The target was a Rop-like protein from Maribacter orientalis, or possibly one domain of it. Its binding site was almost entirely helical, with hydrophobic side chains bordered by charged and polar ones.

Target sequence: MKENLMENSKTQKERVNKILLIGQNIELTLKSILNLKPDLINSQQYEMASELHIVELKIKEAQIKLKKYVKKNTADNNVYKT

Starting minibinder, 78 residues: DKLDKLIEQFEELMEEYKRKLEELNELKSGGQFKPLKSEDEDPDARRRVRALVKAYIAVKDRKADLALAVFDELEKEN

The two are predicted to dock like this:
């Protein structure tokens, strides 16, 4: 029981770090998409630009979900942080 | 654990994506996006660049799907 509580806290901390790294990666991916989309439109590659736009929307949805998680997780940690 | 497996899958995709990104950046730096703009350009070069860009978009799409799956599973565990 005590080992599970300690292990759960350590594992949750490691998991939170990995989740935040995923958040950083999708933020860079969004920036990459926003840079590429004008090039595709300017090259008259409208089908690919449309495909890329769908991916953009998925990433924005994922970012909304991550913001909810971070907000909740920050509130849970507020006792020792603020 | 399902969440940990999804996170691992995303991490593996990050390495594959890194290789694809390096290939695409070399194309952009060399001005090789030109075949996409000109109808009188080399059709074989246009086809190759187009295929690389589509593969690049596909990897971004897989990454977006995995990120959504990770965050959906995380929400369920709350």
């Amino acid at each position: 029981m005590k080992e599970n509580l300690m292990e759960n806290s350590k594992t949750q901390k490691e998991r939170v770090n990995k989740i935040l790294l995923i958040g950083q990666n999708i933020e860079l991916t969004l920036k990459s998409i926003l840079n590429l989309k004008p090039d595709l439109i300017n090259s008259q590659q409208y089908e690919m630009a449309s495909e890329l736009h769908i991916v953009e929307l998925k990433i924005k949805e994922a970012q909304i979900k991550l913001k909810k998680y971070v907000k909740k997780n920050t509130a849970d940690n507020n006792v020792y942080k603020t | 654990d399902k969440l940990d497996k999804l996170i691992e899958q995303f991490e593996e995709l990050m390495e594959e994506y890194k290789r694809k990104l390096e290939e695409l950046n070399e194309l952009k730096s060399g001005g090789q996006f030109k075949p996409l703009k000109s109808e009188d350009e080399d059709p074989d070069a246009r086809r190759r660049v187009r295929a690389l860009v589509k593969a690049y978009i596909a990897v971004k799409d897989r990454k977006a799907d995995l990120a959504l799956a990770v965050f959906d599973e995380l929400e369920k565990e709350n």

The binder's two helices lay along a surface running from target Arg15, Ile19 and Ile22 to target Leu36 and Met48. All structures were predicted, and every binding outcome was computed from their interfaces rather than measured. Each design was compared with the parent sequence, meaning the best one so far. Residues belong to the binder unless assigned to the target.

## Design 1

The combination p.Lys60Ile + p.Asp61Asn + p.Glu75Leu was predicted to be helpful. In helix 2, Ile60 exchanged a hydrogen bond to target Ser32 for packing against target Val55, while Asn61 replaced a salt bridge to target Lys58 with a hydrogen bond. Glu75 had lacked a stable partner, whereas Leu75 lay against target Lys65, Lys68 and Tyr69. Added nonpolar contact may explain the gain, although no single mutation could be credited. All three entered the parent sequence.

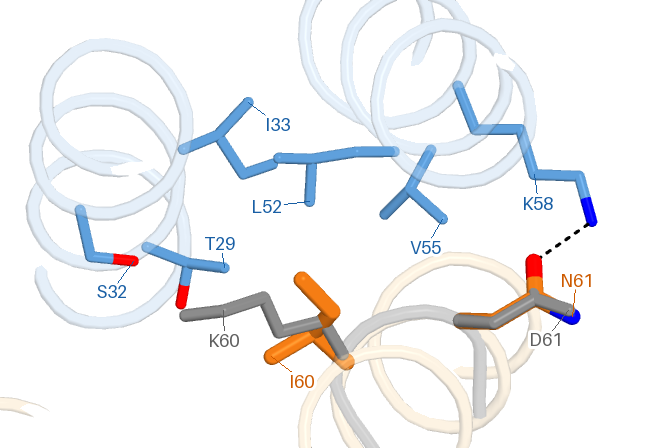
Binder mutations p.Lys60Ile + p.Asp61Asn, with old side chains gray, new ones orange, and target residues including Ser32, Val55 and Lys58 blue. Dashes in these pictures mark polar contacts in a single prediction; the text follows the consensus of the predictions, so the two can differ.

## Design 2

Predicted binding was essentially unchanged by p.Phe33Trp + p.Leu36Trp + p.Arg50Ala. In the loop, Trp33 lost most of phenylalanine's packing, but Trp36 reached target Leu40 and hydrogen-bonded to target Ser43. In helix 2, Ala50 gave up a hydrogen bond to target Gln45. Gains and losses may have cancelled, and the parent sequence was kept.

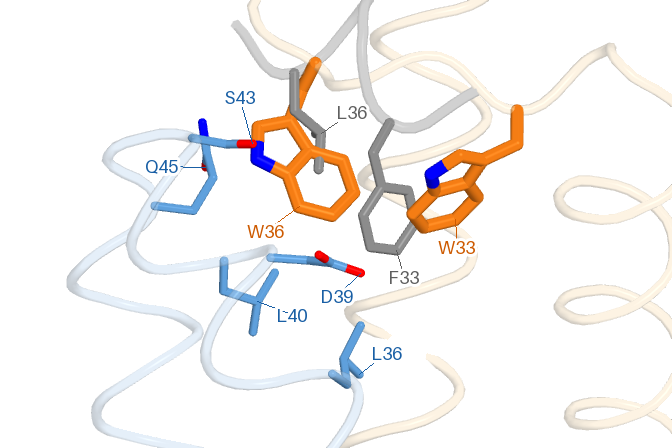
Binder mutations p.Phe33Trp + p.Leu36Trp beside target Leu36, Asp39, Leu40, Ser43 and Gln45.

## Design 3

Together, p.Asp1Asn + p.Glu11Phe + p.Glu77Phe were predicted to be harmless but offered no advantage, and were not retained. In helix 1, Glu11 had touched target Lys18, and Phe11 added target Leu21 and Ile22. Asn1 only grazed target Arg15, and position 77 remained unengaged. Extra hydrophobic contact was evidently not enough.

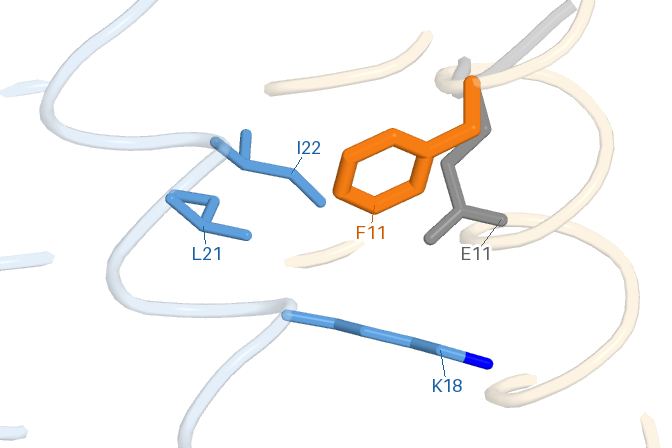
Binder mutation p.Glu11Phe beside target Lys18, Leu21 and Ile22.

## Design 4

With p.Asp1Gln + p.Arg46Thr + p.Lys63Asn, the design was predicted to bind about as tightly as the parent sequence, which stayed in place. Positions 1 and 46 made little contact before or after. The shorter Asn63 lost lysine's hydrogen bonds from helix 2 to target Asn25 and Thr29, but binder Tyr17 formed one to that threonine, perhaps compensating.

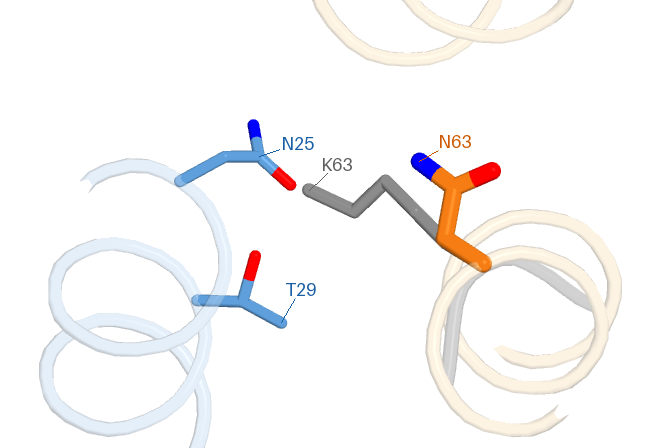
Binder mutation p.Lys63Asn with target Asn25 and Thr29.

## Design 5

The design carrying p.Leu3Ala + p.Lys54Arg + p.Ala67Trp was predicted to bind more weakly and was discarded. Ala3 lost contact with target Arg15, while Arg54 gained salt bridges to target Glu47 and Glu51. In helix 2, Ala67 had just brushed target Ile22, Ile26 and Ala62; tryptophan pressed against these and their neighbours. Meanwhile, binder Ile7 lost its packing with target Ile22, and binder Phe10 with target Ile26. The large ring may have displaced helix 1 from this patch, though its effect was not isolated.

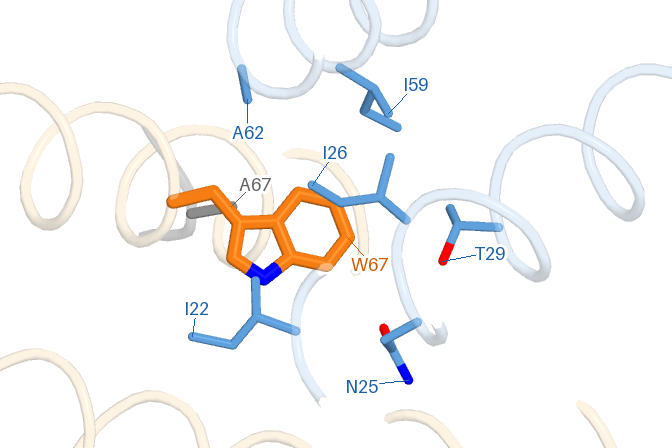
Binder mutation p.Ala67Trp among target Ile22, Asn25, Ile26, Thr29, Ile59 and Ala62.

## Design 6

The set p.Ile7Phe + p.Lys63Leu + p.Leu68Val was predicted to be neutral. Phe7 extended its packing to target Arg15, although binder Asp4 lost its salt bridge there. Leu63 could not supply lysine's hydrogen bonds, and binder Tyr17 again bonded to target Thr29. The smaller Val68 released target Lys58 but held target Glu61, Ala62 and Lys65, which may have sufficed. The parent sequence stood.

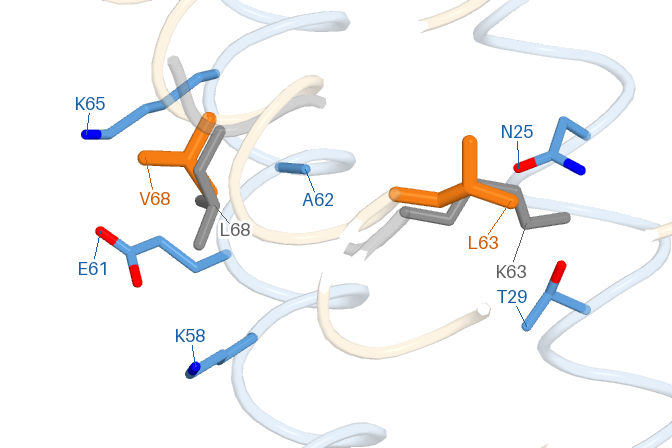
Binder mutations p.Lys63Leu + p.Leu68Val with target Asn25, Thr29, Lys58, Glu61, Ala62 and Lys65.

## Design 7

The design carrying p.Val53Leu + p.Ile60Ser was predicted to bind more tightly. In helix 2, Leu53 kept valine's contacts with target Leu40 and Met48 and also reached target Leu36. Ser60 only skimmed target Thr29, Ile33 and Val55, where isoleucine had packed, and binder Phe71 gained contact with target Ile19. The longer leucine plausibly filled its hydrophobic patch better, but the mutations were not tested separately. A large side chain at position 60 appeared dispensable. Both mutations joined the parent sequence.

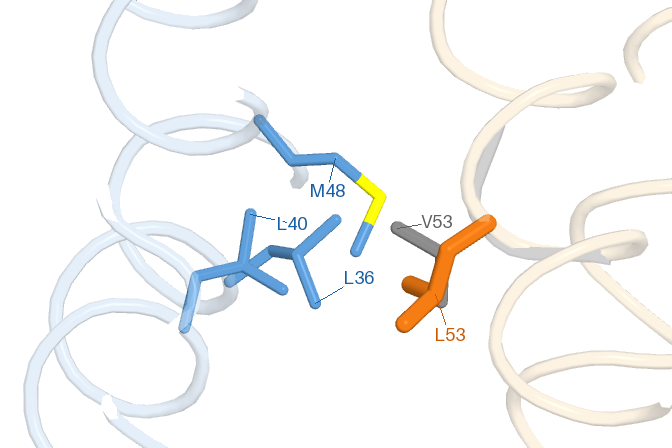
Binder mutation p.Val53Leu beside target Leu36, Leu40 and Met48.

## Design 8

The pair p.Glu8Lys + p.Leu74Ala was predicted to be harmless, without improving on the parent sequence, and was set aside. Position 8 had no lasting target contact with either charge. Near the end of helix 2, Ala74 lost leucine's contact with target Ile19 but still met target Tyr69, suggesting some tolerance for a smaller residue.

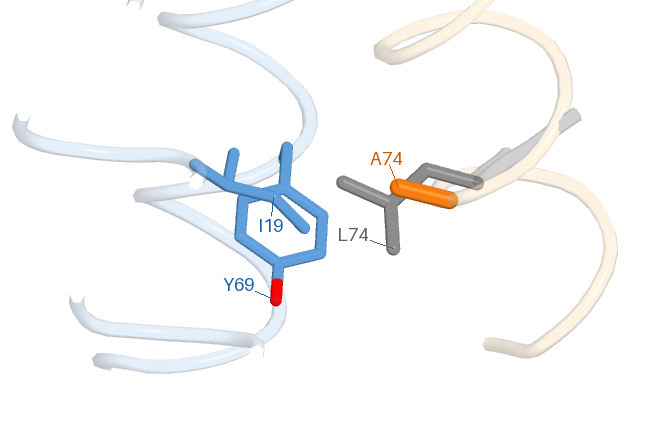
Binder mutation p.Leu74Ala with target Ile19 and Tyr69.

## Design 9

Introducing p.Leu36Arg + p.Leu68Ile left predicted binding about the same. Arg36 abandoned leucine's packing against target Ser43 and Gln45, suggesting that this loop contact mattered little. Ile68, similar to leucine in size and hydrophobicity, preserved the same target partners. Neither mutation was carried forward.

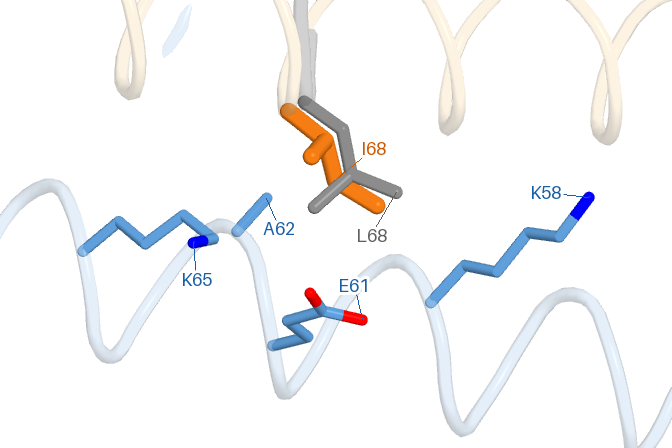
Binder mutation p.Leu68Ile beside target Lys58, Glu61, Ala62 and Lys65.

## Design 10

For p.Asp1Ala + p.Asp65Glu + p.Glu77Ala, the predicted effect was neutral, so the parent sequence remained. The alanines removed Asp1's salt bridge and Glu77's marginal contact, both with target Arg15. In helix 2, Glu65 conserved the negative charge and the salt bridge to target Lys58, which apparently accepted either length of acidic side chain.

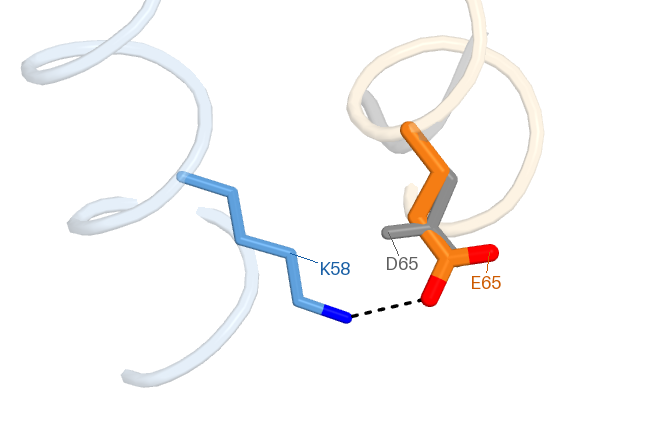
Binder mutation p.Asp65Glu with target Lys58.

## Design 11

The combination p.Ile57Val + p.Ala67Lys + p.Leu74Gly was predicted to be harmful and was dropped. In helix 2, Val57 traded target Met48 for target Leu52, and Gly74 lost nearly all of leucine's packing. Lys67 lay against target Ile22 and Ile26, while binder Phe10 and Met14 lost contacts nearby. As in design 5, enlarging position 67 may have crowded helix 1, here also placing a charge on a hydrophobic surface. Glycine's tendency to destabilize helices could have contributed too.

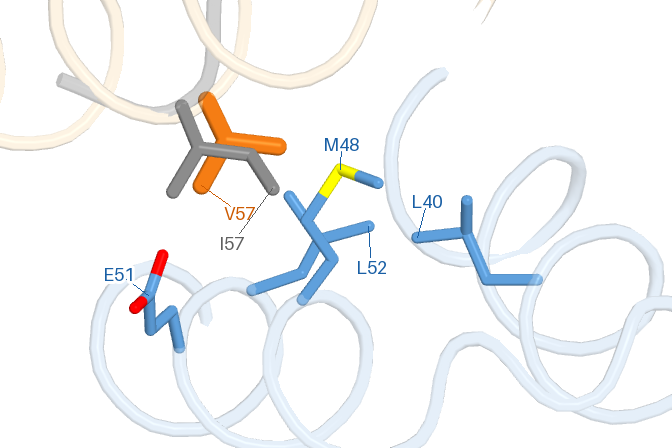
Binder mutation p.Ile57Val among target Leu40, Met48, Glu51 and Leu52.

## Design 12

With p.Leu21Tyr + p.Ala64Gln + p.Phe71Asn, the binder was predicted to bind more weakly, and the parent sequence was kept. Tyr21 in helix 1 made fuller contact with target Ser32, and Gln64 in helix 2 added target Ile26 and Ile59. Asn71 hydrogen-bonded to the backbone of target Ala62 but lost the ring's contacts with target Ile19 and Ile22. A small polar residue probably covered this hydrophobic pocket poorly, although the other mutations could share responsibility.

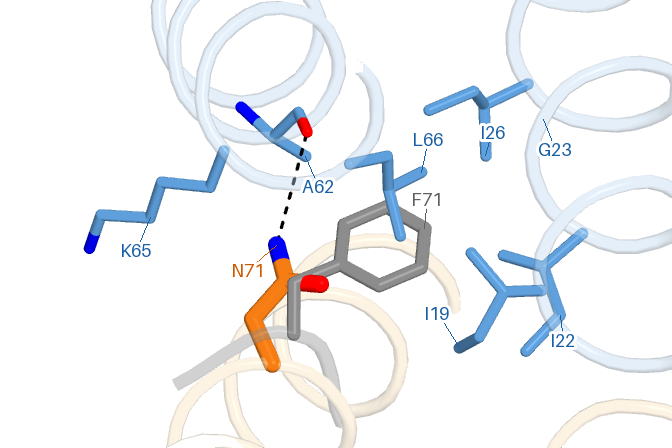
Binder mutation p.Phe71Asn among target residues including Ile19, Ile22, Ala62 and Leu66.

## Design 13

The pair p.Leu21Ile + p.Leu75Met was predicted to be harmful and was not retained. Ile21, like leucine, scarcely reached target Ser32. Met75 kept target Tyr69 but lost target Lys65 and Lys68. That loss, or isoleucine's lower preference for helices, might have mattered, but the contacts did not establish a cause.

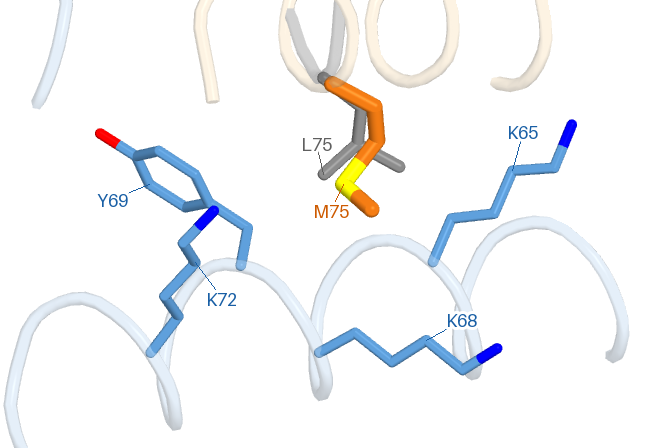
Binder mutation p.Leu75Met beside target Lys65, Lys68, Tyr69 and Lys72.

## Design 14

Together, p.Leu3Glu + p.Phe71Tyr were predicted to be harmless, roughly matching the parent sequence without replacing it. Glu3 kept leucine's packing with target Arg15 and added a salt bridge. Tyr71 preserved phenylalanine's contacts and hydrogen-bonded to the backbone of target Ile19 and Gly23. Compared with design 12, this suggested that an aromatic ring mattered more here than hydrogen bonding.

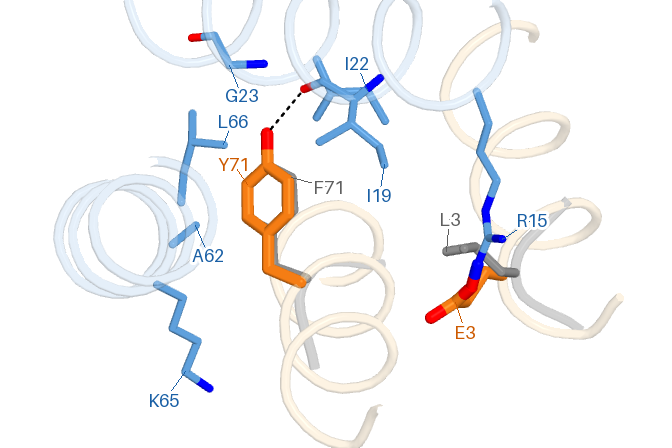
Binder mutations p.Leu3Glu + p.Phe71Tyr with target residues including Arg15, Ile19, Gly23 and Leu66.

## Design 15

The set p.Asp1Ser + p.Leu3Ala + p.Leu75Gly made little difference to predicted binding and was not adopted. Ser1 replaced a salt bridge to target Arg15 with a hydrogen bond, and Ala3 made only glancing contact there. Gly75 lost all of leucine's packing, so lost contact at this position alone seemed unlikely to explain design 13. Likewise, tolerance of Ala3 pointed toward the other mutations in design 5.

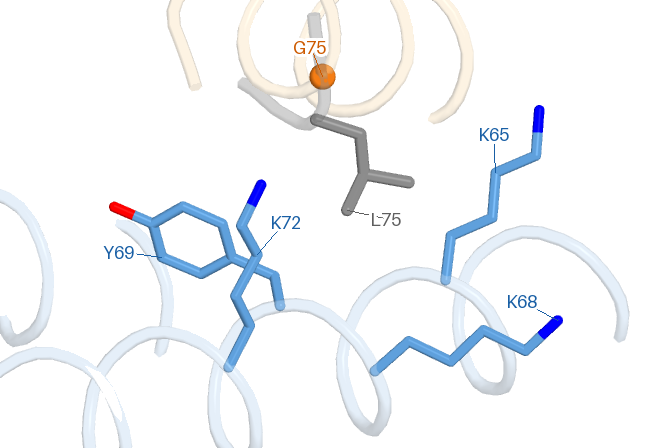
Binder mutation p.Leu75Gly beside target Lys65, Lys68, Tyr69 and Lys72.

## Design 16

Introducing p.Ala64Met + p.Phe71Gln was predicted to be harmful, leaving the parent sequence in place. Met64 reached target Ile26 and Ile59, which alanine had not. Gln71 hydrogen-bonded to the backbone of target Ala62 but lost target Ile19, Ile22 and Leu66. This echoed design 12, yet both designs enlarged position 64 while removing the ring at 71, so the two possible causes remained entangled.

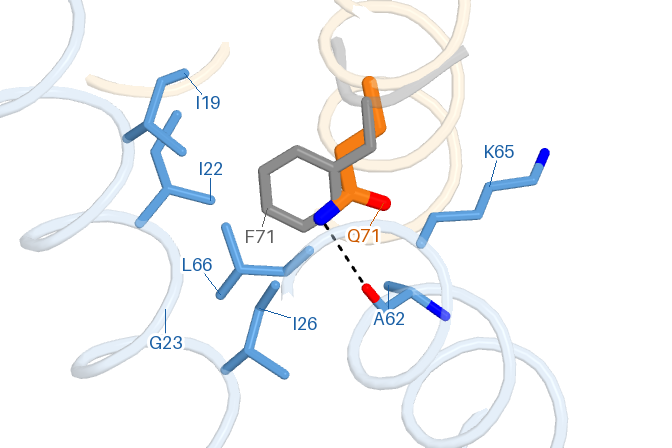
Binder mutation p.Phe71Gln among target residues including Ile19, Ile22, Ala62 and Leu66.

## What the predictions favored

Design 7 was the best overall. It carried p.Val53Leu + p.Lys60Ser + p.Asp61Asn + p.Glu75Leu relative to the start and was predicted to bind more tightly, with a confidently modelled interface.

Final sequence: DKLDKLIEQFEELMEEYKRKLEELNELKSGGQFKPLKSEDEDPDARRRVRALLKAYIAVSNRKADLALAVFDELLKEN

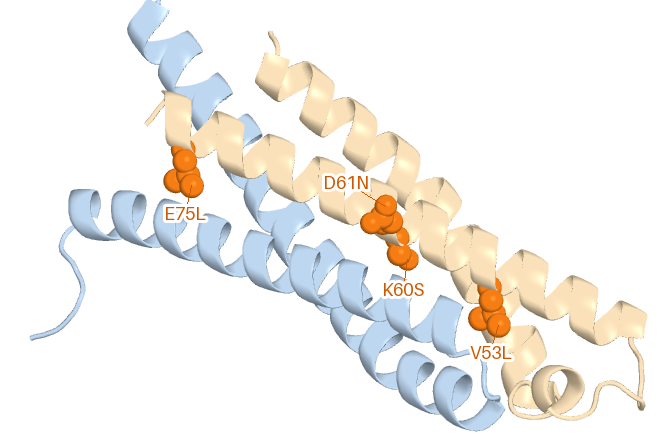
The final complex, with the target pale blue, the binder pale orange and side chains differing from the start shown as orange spheres.

The predictions favored a hydrophobic face along helix 2. It included Leu53 against target Leu36, Leu40 and Met48, Ile57 alongside, an aliphatic residue at 68, and phenylalanine or tyrosine at 71 against target Ile19, Ile22, Ala62 and Leu66. From helix 1, Ile7 and Phe10 covered the adjoining target isoleucines. Polar partners bordered this face, with Asn61 and an acidic residue at 65 meeting target Lys58, and binder Asp4 meeting target Arg15. Serine sufficed at 60, and positions 1, 3, 36 and 63 tolerated varied chemistry. Leu75 arrived in an improved design but did not appear essential.

Although every mutation was tested in combination, the predictions favored keeping alanine at 64 and 67, avoiding bulky residues at both, and avoiding asparagine or glutamine in place of the aromatic ring at 71.